The target was a DUF1902 domain-containing protein from Streptomyces, possibly a single domain of it: MATTTYWTWIVECDEPGTGRRIASEGEVLAPLDATEQEIRQRLFPDLTAELQRRYGAGFQVEDLAPSCRFDRK

The starting binder was a nanobody of 113 residues: DVQLVESGGGLVQPGGSLRLSCAASESGFDFADVAWYRQGPGEQRELVAVIFSSTFKIYADSVKGRFTISRDNAKNMVYLLMSNLRPEDTAVYYCNRDPDGPWGQGTQVTVSS

This is the structural model for those sequences.
Amino acid sequence: MATTTYWTWIVECDEPGTGRRIASEGEVLAPLDATEQEIRQRLFPDLTAELQRRYGAGFQVEDLAPSCRFDRK
Amino acid sequence: DVQLVESGGGLVQPGGSLRLSCAASESGFDFADVAWYRQGPGEQRELVAVIFSSTFKIYADSVKGRFTISRDNAKNMVYLLMSNLRPEDTAVYYCNRDPDGPWGQGTQVTVSS
């Protein structure tokens, strides 16, 4: 049964343009039994879009040396 | 042009806590994105935290786990709760919503034993 729930996520990555590390966080809706890869696939496009709104275009979050942690809410 | 006003800074001992506030100068202000920055003596201004209109937040790695950015939409307020403060957190803290926009006077945070 594909029940969905909110997952909390933390993604550490390189801040575009500075090289400092930043930690992004939030919530994402995903299946209760989602894998890390499945959550990344749902999350990373949205995270890239939000980071690009602040930092400009020309990167994907995958290019920023991401380190991820996901926990069910 | 909505001006943001920082407040809540002060002198605190290491390990202490402070809550900074970011208020719009006009009522009815809508927060899309709000960021906190800080600038220490002789340093460049650096990002501390961002709260987006979505559920997304960003923290500098140096403050992750110690600082929490939040908003109260009913009051048009954004807060930075700072915990377990360290001397290296000493800086003038600024909030803004437009990284190209004008900066306020900031609020001084001093962490000293």

The site joined two kinds of target surface: strands carrying W9, E12 and R21 through E27, and helical residues including D46, L47, E50, L51, R54 and Y55. The nanobody's CDR2 loop lay along a strand, pairing backbone with backbone, while its side chains reached toward the helical face. Numbering here runs sequentially along each chain and follows no antibody scheme. All structures and changes in binding came from computation, and none was measured.

Trial 1 made the replacements D33N in CDR1 and F56Y in CDR2. D33 had formed a salt bridge with target R53 while sitting near the like-charged E50, and F56 had rested against target W9, D46, L47 and E50. Once these were introduced, the nanobody became a much weaker predicted binder. It could not be placed reliably on the target. A lost salt bridge or a crowded hydroxyl could have contributed, and the starting design remained the running best.

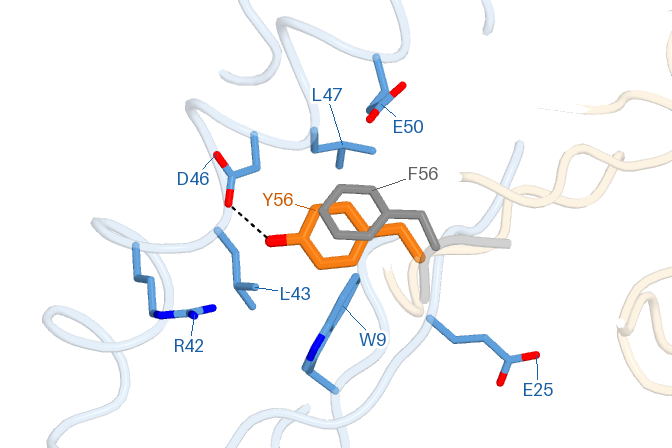
F56Y near target W9, D46, L47 and E50, with the old side chain gray, the new one orange and target residues blue. The close-ups each come from a single predicted structure, whose polar contacts are dashed; some don't hold up in repeat predictions, and the text doesn't count them.

Trial 2 paired F52D with K57R, both in CDR2. F52 had leaned on target E50, and K57 had touched target E25 and shared a backbone hydrogen bond with it. Predicted affinity declined from the running best, and no dependable pose emerged. An aspartate beside E50 would exchange aromatic packing for charge repulsion, a plausible cost.

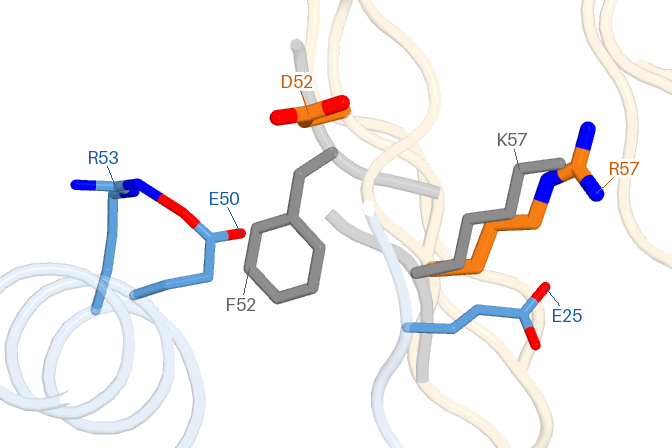
F52D and K57R with target E25, E50 and R53.

Trial 3 combined A35S, at a CDR1 residue that grazed target R54, with F56K, at the ring beside target W9 and L47. The variant was predicted to keep roughly the affinity of the running best. S35 hydrogen-bonded to R54, and K56 lay against target W9, D46 and E50 but not L47. Binder T55 lost its hydrogen bond to the backbone of target E27. Gains and losses may have cancelled, and the pair was not kept.

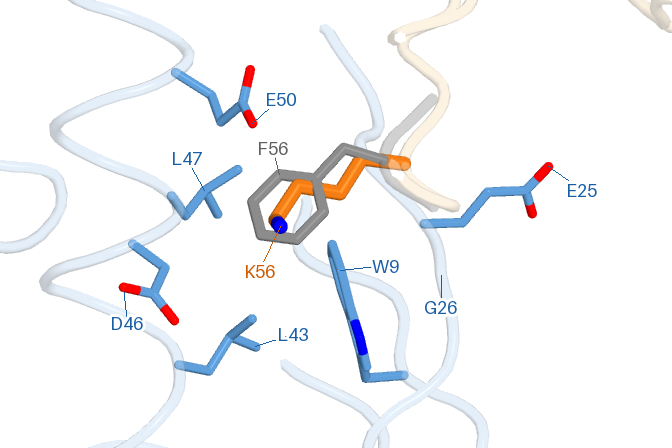
F56K among target W9, D46, L47 and E50.

Trial 4 introduced D33S and F56I, removing the acid near target E50 and R53 and the ring beside target W9. This variant bound better in the model and became the running best. S33 hydrogen-bonded to target R54, and I56 fitted against target W9, L47 and E50. Binder I58 gained contact with target S24, while binder V50 eased away from R54. Relief of repulsion and a compact hydrophobic fit were both plausible benefits, though relief alone had not sufficed in the D33N variant.

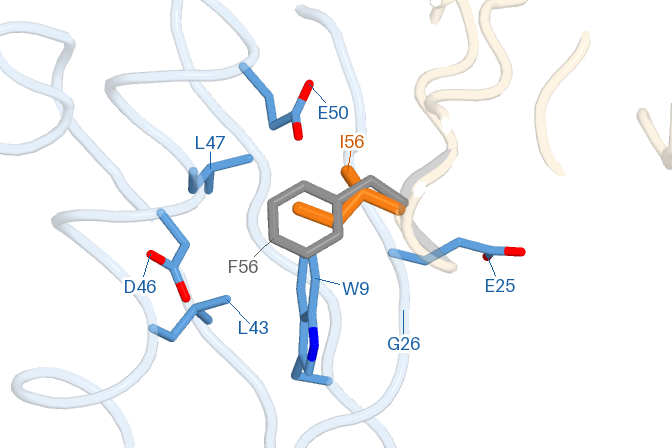
F56I among target W9, L47 and E50.

Trial 5 tested V50Y and Y59I in CDR2. V50 now only brushed target R54, whereas Y59 paired its backbone with target A23 and lay against target E25. With these replacements, the nanobody was expected to bind far less avidly, and its placement became uncertain. Tyrosine may have been too bulky at 50, and isoleucine lacked the flat face that position 59 had offered E25.

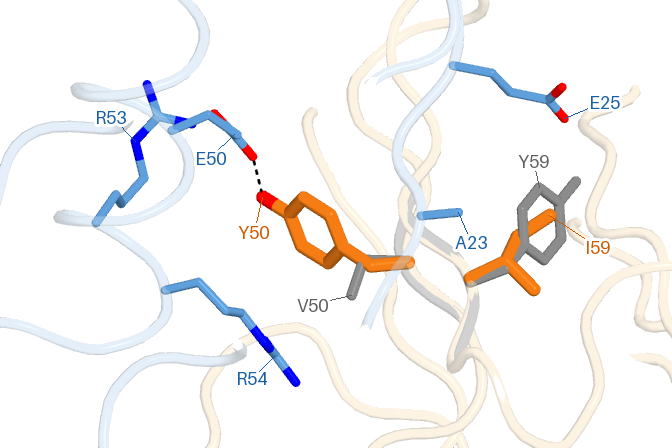
V50Y and Y59I with target A23, E25 and R54.

Trial 6 made S33G and I58K. S33 had supplied a hydrogen bond to target R54, and I58 had nestled against target I22, S24 and L51. The nanobody became a much weaker binder in the prediction, with no settled pose. Glycine removed the hydroxyl, and lysine brought a charge to a largely nonpolar patch, where shedding water would probably be costly.

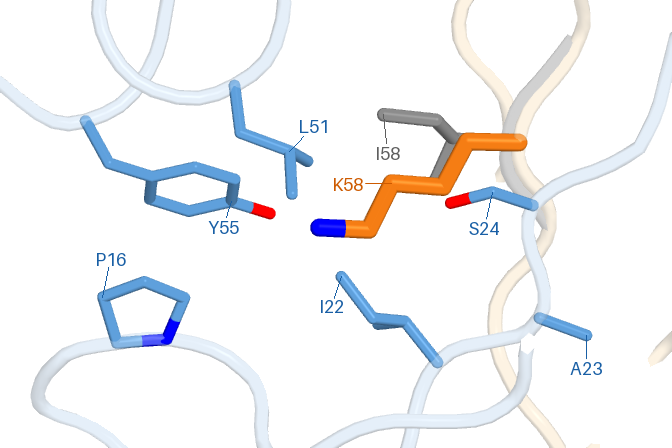
I58K, overlaid on the earlier pose, near target I22, S24 and L51.

Trial 7 changed neighbours with I58P and Y59N. The old residues had covered target I22, S24, L51 and E25, and Y59 had bonded to the backbone of target A23. Computed affinity fell steeply from the running best, and no reliable complex formed. Proline restricts the backbone and may have distorted the strand pairing, while asparagine gave up the ring.

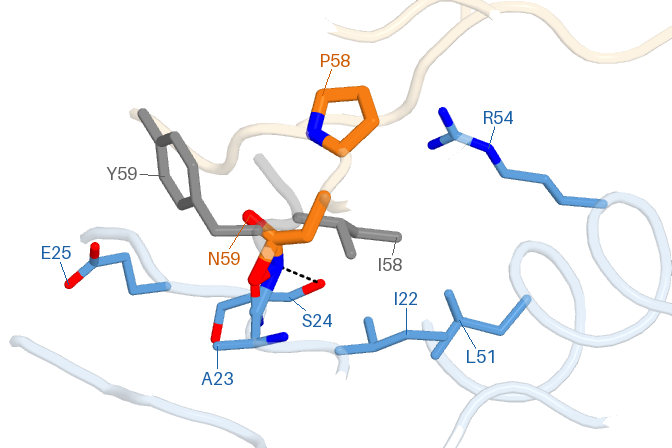
I58P and Y59N with target I22, A23, E25 and L51.

Trial 8 brought V34Y, at a CDR1 residue marginally touching target R54, together with I58L, at the patch formed by target I22, S24 and L51. The variant was predicted to gain affinity, and both replacements were carried forward. Y34 still only skimmed R54, and L58 retained packing against I22 alone. These contacts did not explain the gain.

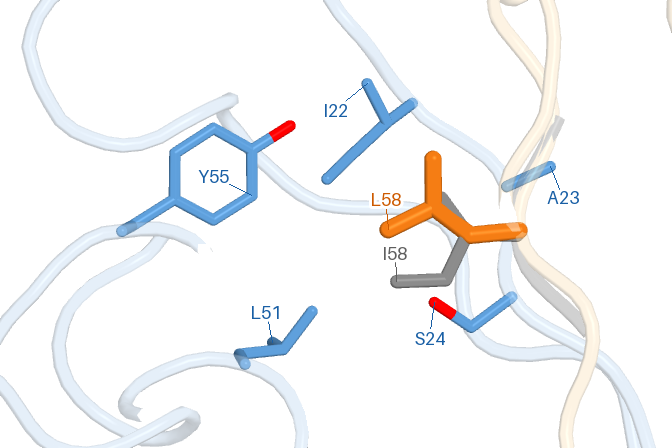
I58L beside target I22, S24 and L51.

Trial 9 tried I56L and Y59R. I56 by then rested on target W9, and Y59 still engaged target A23 and E25. The variant bound far worse in the model. L56 stayed on W9, R59 kept the backbone bond and formed a salt bridge with E25, and binder S33 made a backbone hydrogen bond to target R54. However, binder K64 lost its contact with A23 and a salt bridge it had been making with E25. Arginine may simply have displaced that lysine while sacrificing aromatic packing, so a new salt bridge need not be a net gain.

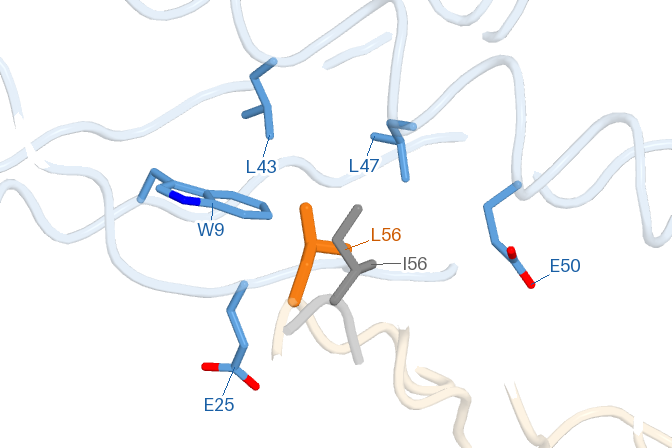
I56L near target W9, L47 and E50.

Trial 10 combined Y59N, at the tyrosine against target A23 and E25, with D98S, at a CDR3 residue lacking any persistent target contact. With this pair, the nanobody was expected to bind much less avidly. No trustworthy pose was found. Loss of the ring was the more obvious suspect, although D98 could have mattered indirectly.

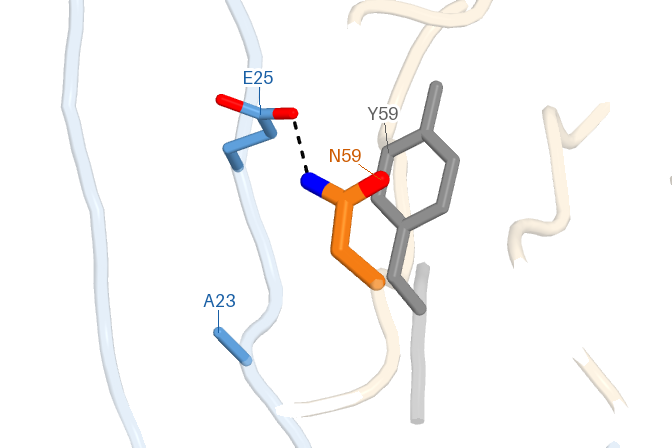
Y59N beside target A23 and E25.

Trial 11 altered the same residues with Y59K and D98A, again removing the ring over target E25 and the unengaged acid. Predicted binding became far weaker, and the nanobody had no clear position. A positive charge near E25 apparently could not make up for what had been removed.

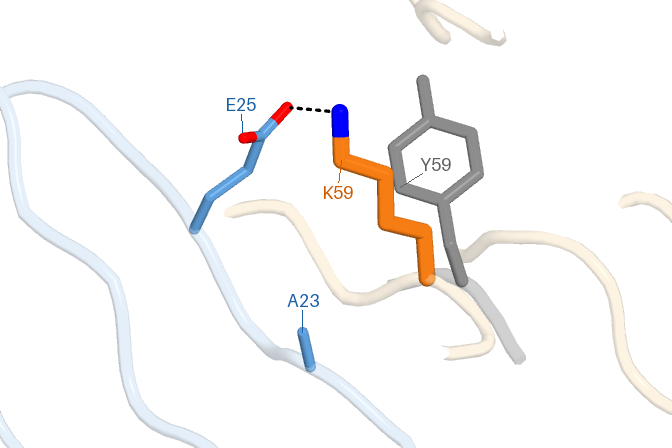
Y59K beside target A23 and E25.

Trial 12 restored starting residues through I56F and L58I, where I56 had touched target W9 and L58 target I22. Modelled affinity dropped sharply from the running best, without a dependable pose. Both residues had been accommodated in the starting design, so their fit probably depended on context, which now included binder S33 and Y34.

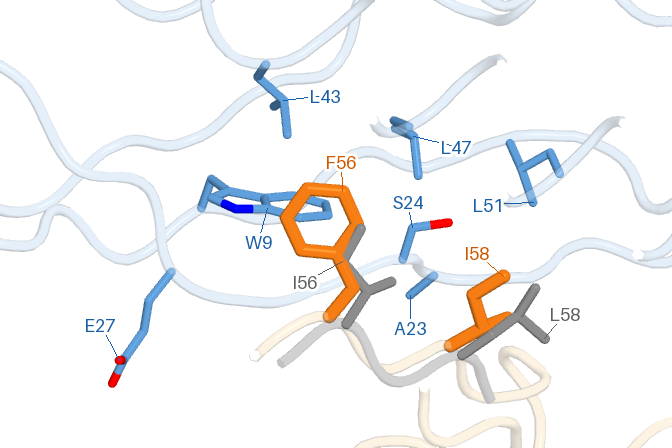
I56F and L58I with target W9, S24, L47 and L51.

Trial 13 introduced V50W and K57H. V50 had lain at the fringe of target R54, and K57 had paired with the backbone of target E25. The variant was predicted to lose much of its affinity and could not be placed with confidence. Tryptophan may have crowded position 50, as suspected for tyrosine, and histidine offered little positive charge to the acidic strand.

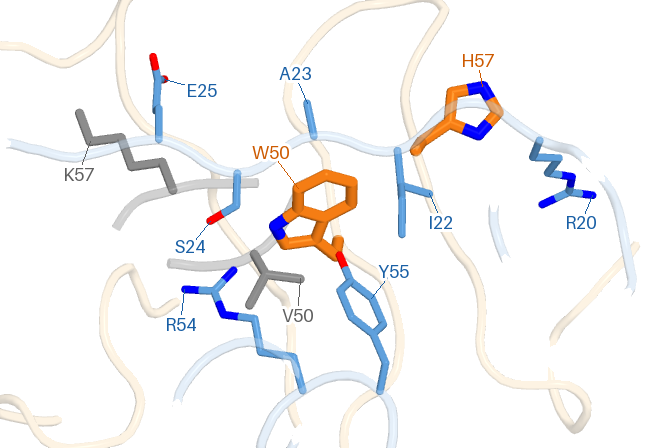
V50W and K57H with target E25, R54 and Y55.

Trial 14 enlarged side chains with Y34W and L58F. Y34 had made only glancing contact with target R54, and L58 had sat against target I22. The variant bound much worse by computation, and its pose was unresolved. Either larger side chain might have exceeded the available room.

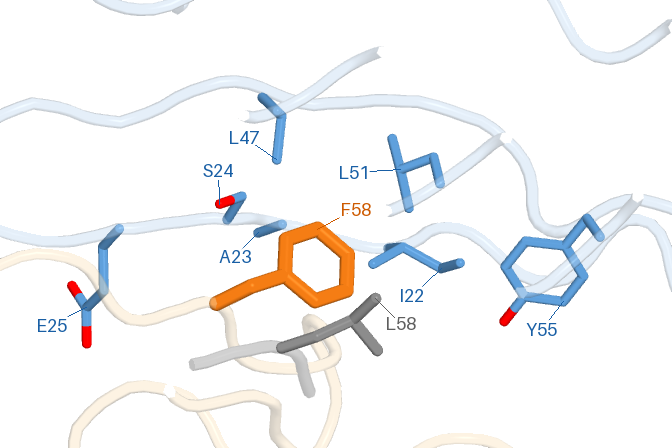
L58F near target I22, L51 and Y55.

Trial 15 made small additions, S33T and F52Y. S33 by then scarcely reached target R54, while F52 still leaned on target E50. With these replacements, the nanobody was expected to bind far less avidly, and no convincing arrangement appeared. An extra methyl and hydroxyl seemed modest, which suggested a close tolerance at one position or both.

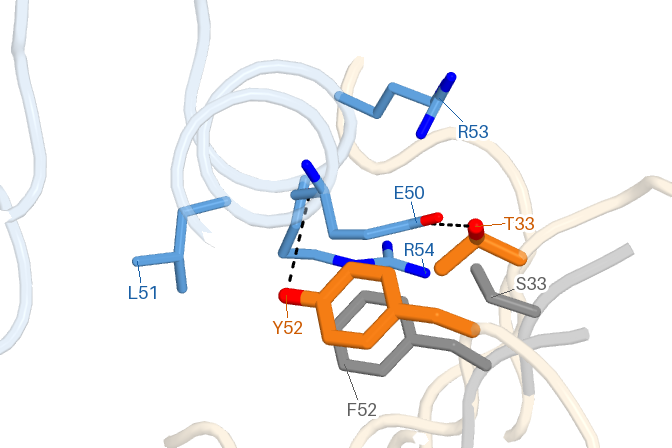
S33T and F52Y with target E50, R53 and R54.

Trial 16 added charges through A35D, at the edge of target R54, and F52K, against target E50. The nanobody became a far weaker predicted binder, with no reliable placement. Although each charge looked complementary to its neighbour, aspartate may have been poorly solvated at 35, and lysine could not reproduce the packing of the phenyl ring.

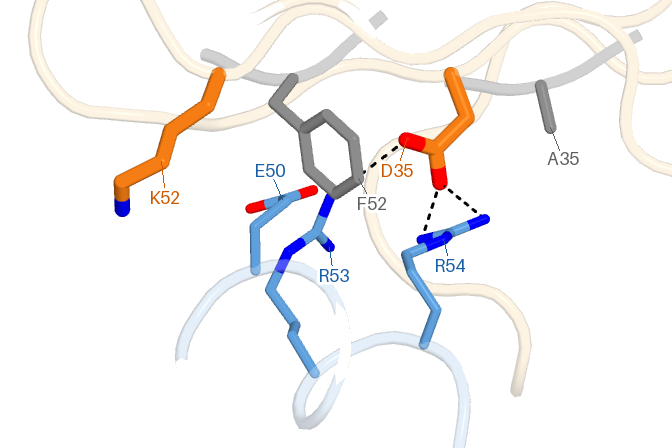
A35D and F52K with target E50, R53 and R54.

Trial 17 tested S33R and T55L. S33 had lightly touched target R54, and T55, in CDR2, had skirted target E25, G26 and E27. Predicted affinity declined greatly from the running best, and the pose was uncertain. Arginine may have been repelled by target R53 and R54, while leucine put a nonpolar group beside an acidic edge.

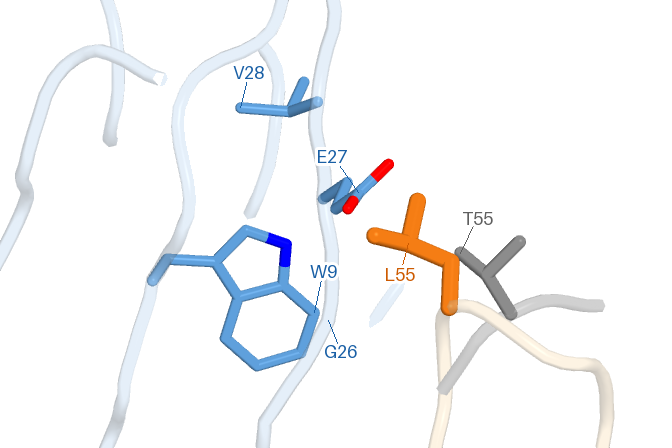
T55L, overlaid on the earlier pose, near target W9, G26 and E27.

Trial 18 paired K57R with N96Y in CDR3. K57 had bonded to the backbone of target E25, and N96 had just reached target R54. The variant was predicted to gain affinity and became the running best. R57 kept the backbone bond, lay against E25 and formed salt bridges with target E25 and E27, whereas Y96 made no lasting contact. Binder Y37 and L47 engaged R54, and binder K64 bridged to target E12. Binder E46 lost its salt bridge with target R20, and binder D61 lost both its backbone bond to target R21 and its unfavorable proximity to E12. Arginine's broad charged group plausibly suited the paired glutamates, but it had not rescued F52D, and N96Y may have helped indirectly.

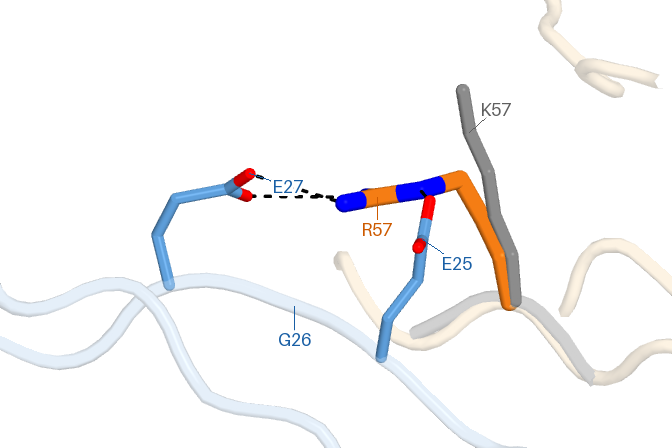
K57R beside target E25, G26 and E27.

The best design overall carried D33S, V34Y, F56I, K57R, I58L and N96Y. It was predicted to bind far better than the start, with a moderately confident interface, and had this sequence: DVQLVESGGGLVQPGGSLRLSCAASESGFDFASYAWYRQGPGEQRELVAVIFSSTIRLYADSVKGRFTISRDNAKNMVYLLMSNLRPEDTAVYYCYRDPDGPWGQGTQVTVSS

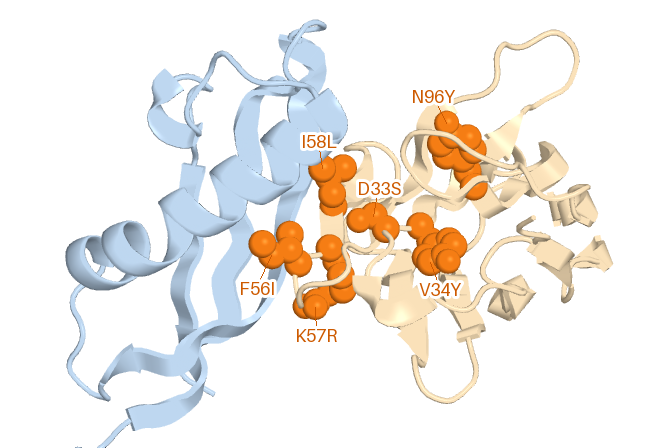
The final complex, with the target pale blue, the binder pale orange and side chains differing from the start as orange spheres.

The predictions favored a binder that paired its backbone with target A23 and E25 through positions 59 and 57, with tyrosine at 59 and arginine at 57 facing the acidic strand. They favored aliphatic side chains at 56 and 58, isoleucine against target W9 and L47 and leucine against target I22. Target E50 was met by binder F52 and a hydrogen bond from binder S54. Target R54 was surrounded by binder Y37, L47, V50 and D98, the last forming a salt bridge in the final model, and serine was preferred nearby at 33. Binder D61 and K64 secured the other end, at target R21 and E12.

The changes to avoid, by the same predictions, were replacing Y59 or F52, placing large rings at 50, and putting charge, proline or an aromatic ring at 58. Because every trial changed two residues, these preferences remained inferences about combinations. Taken together, they favored preserving the strand pairing and close packing, and adding charge only where it left both intact.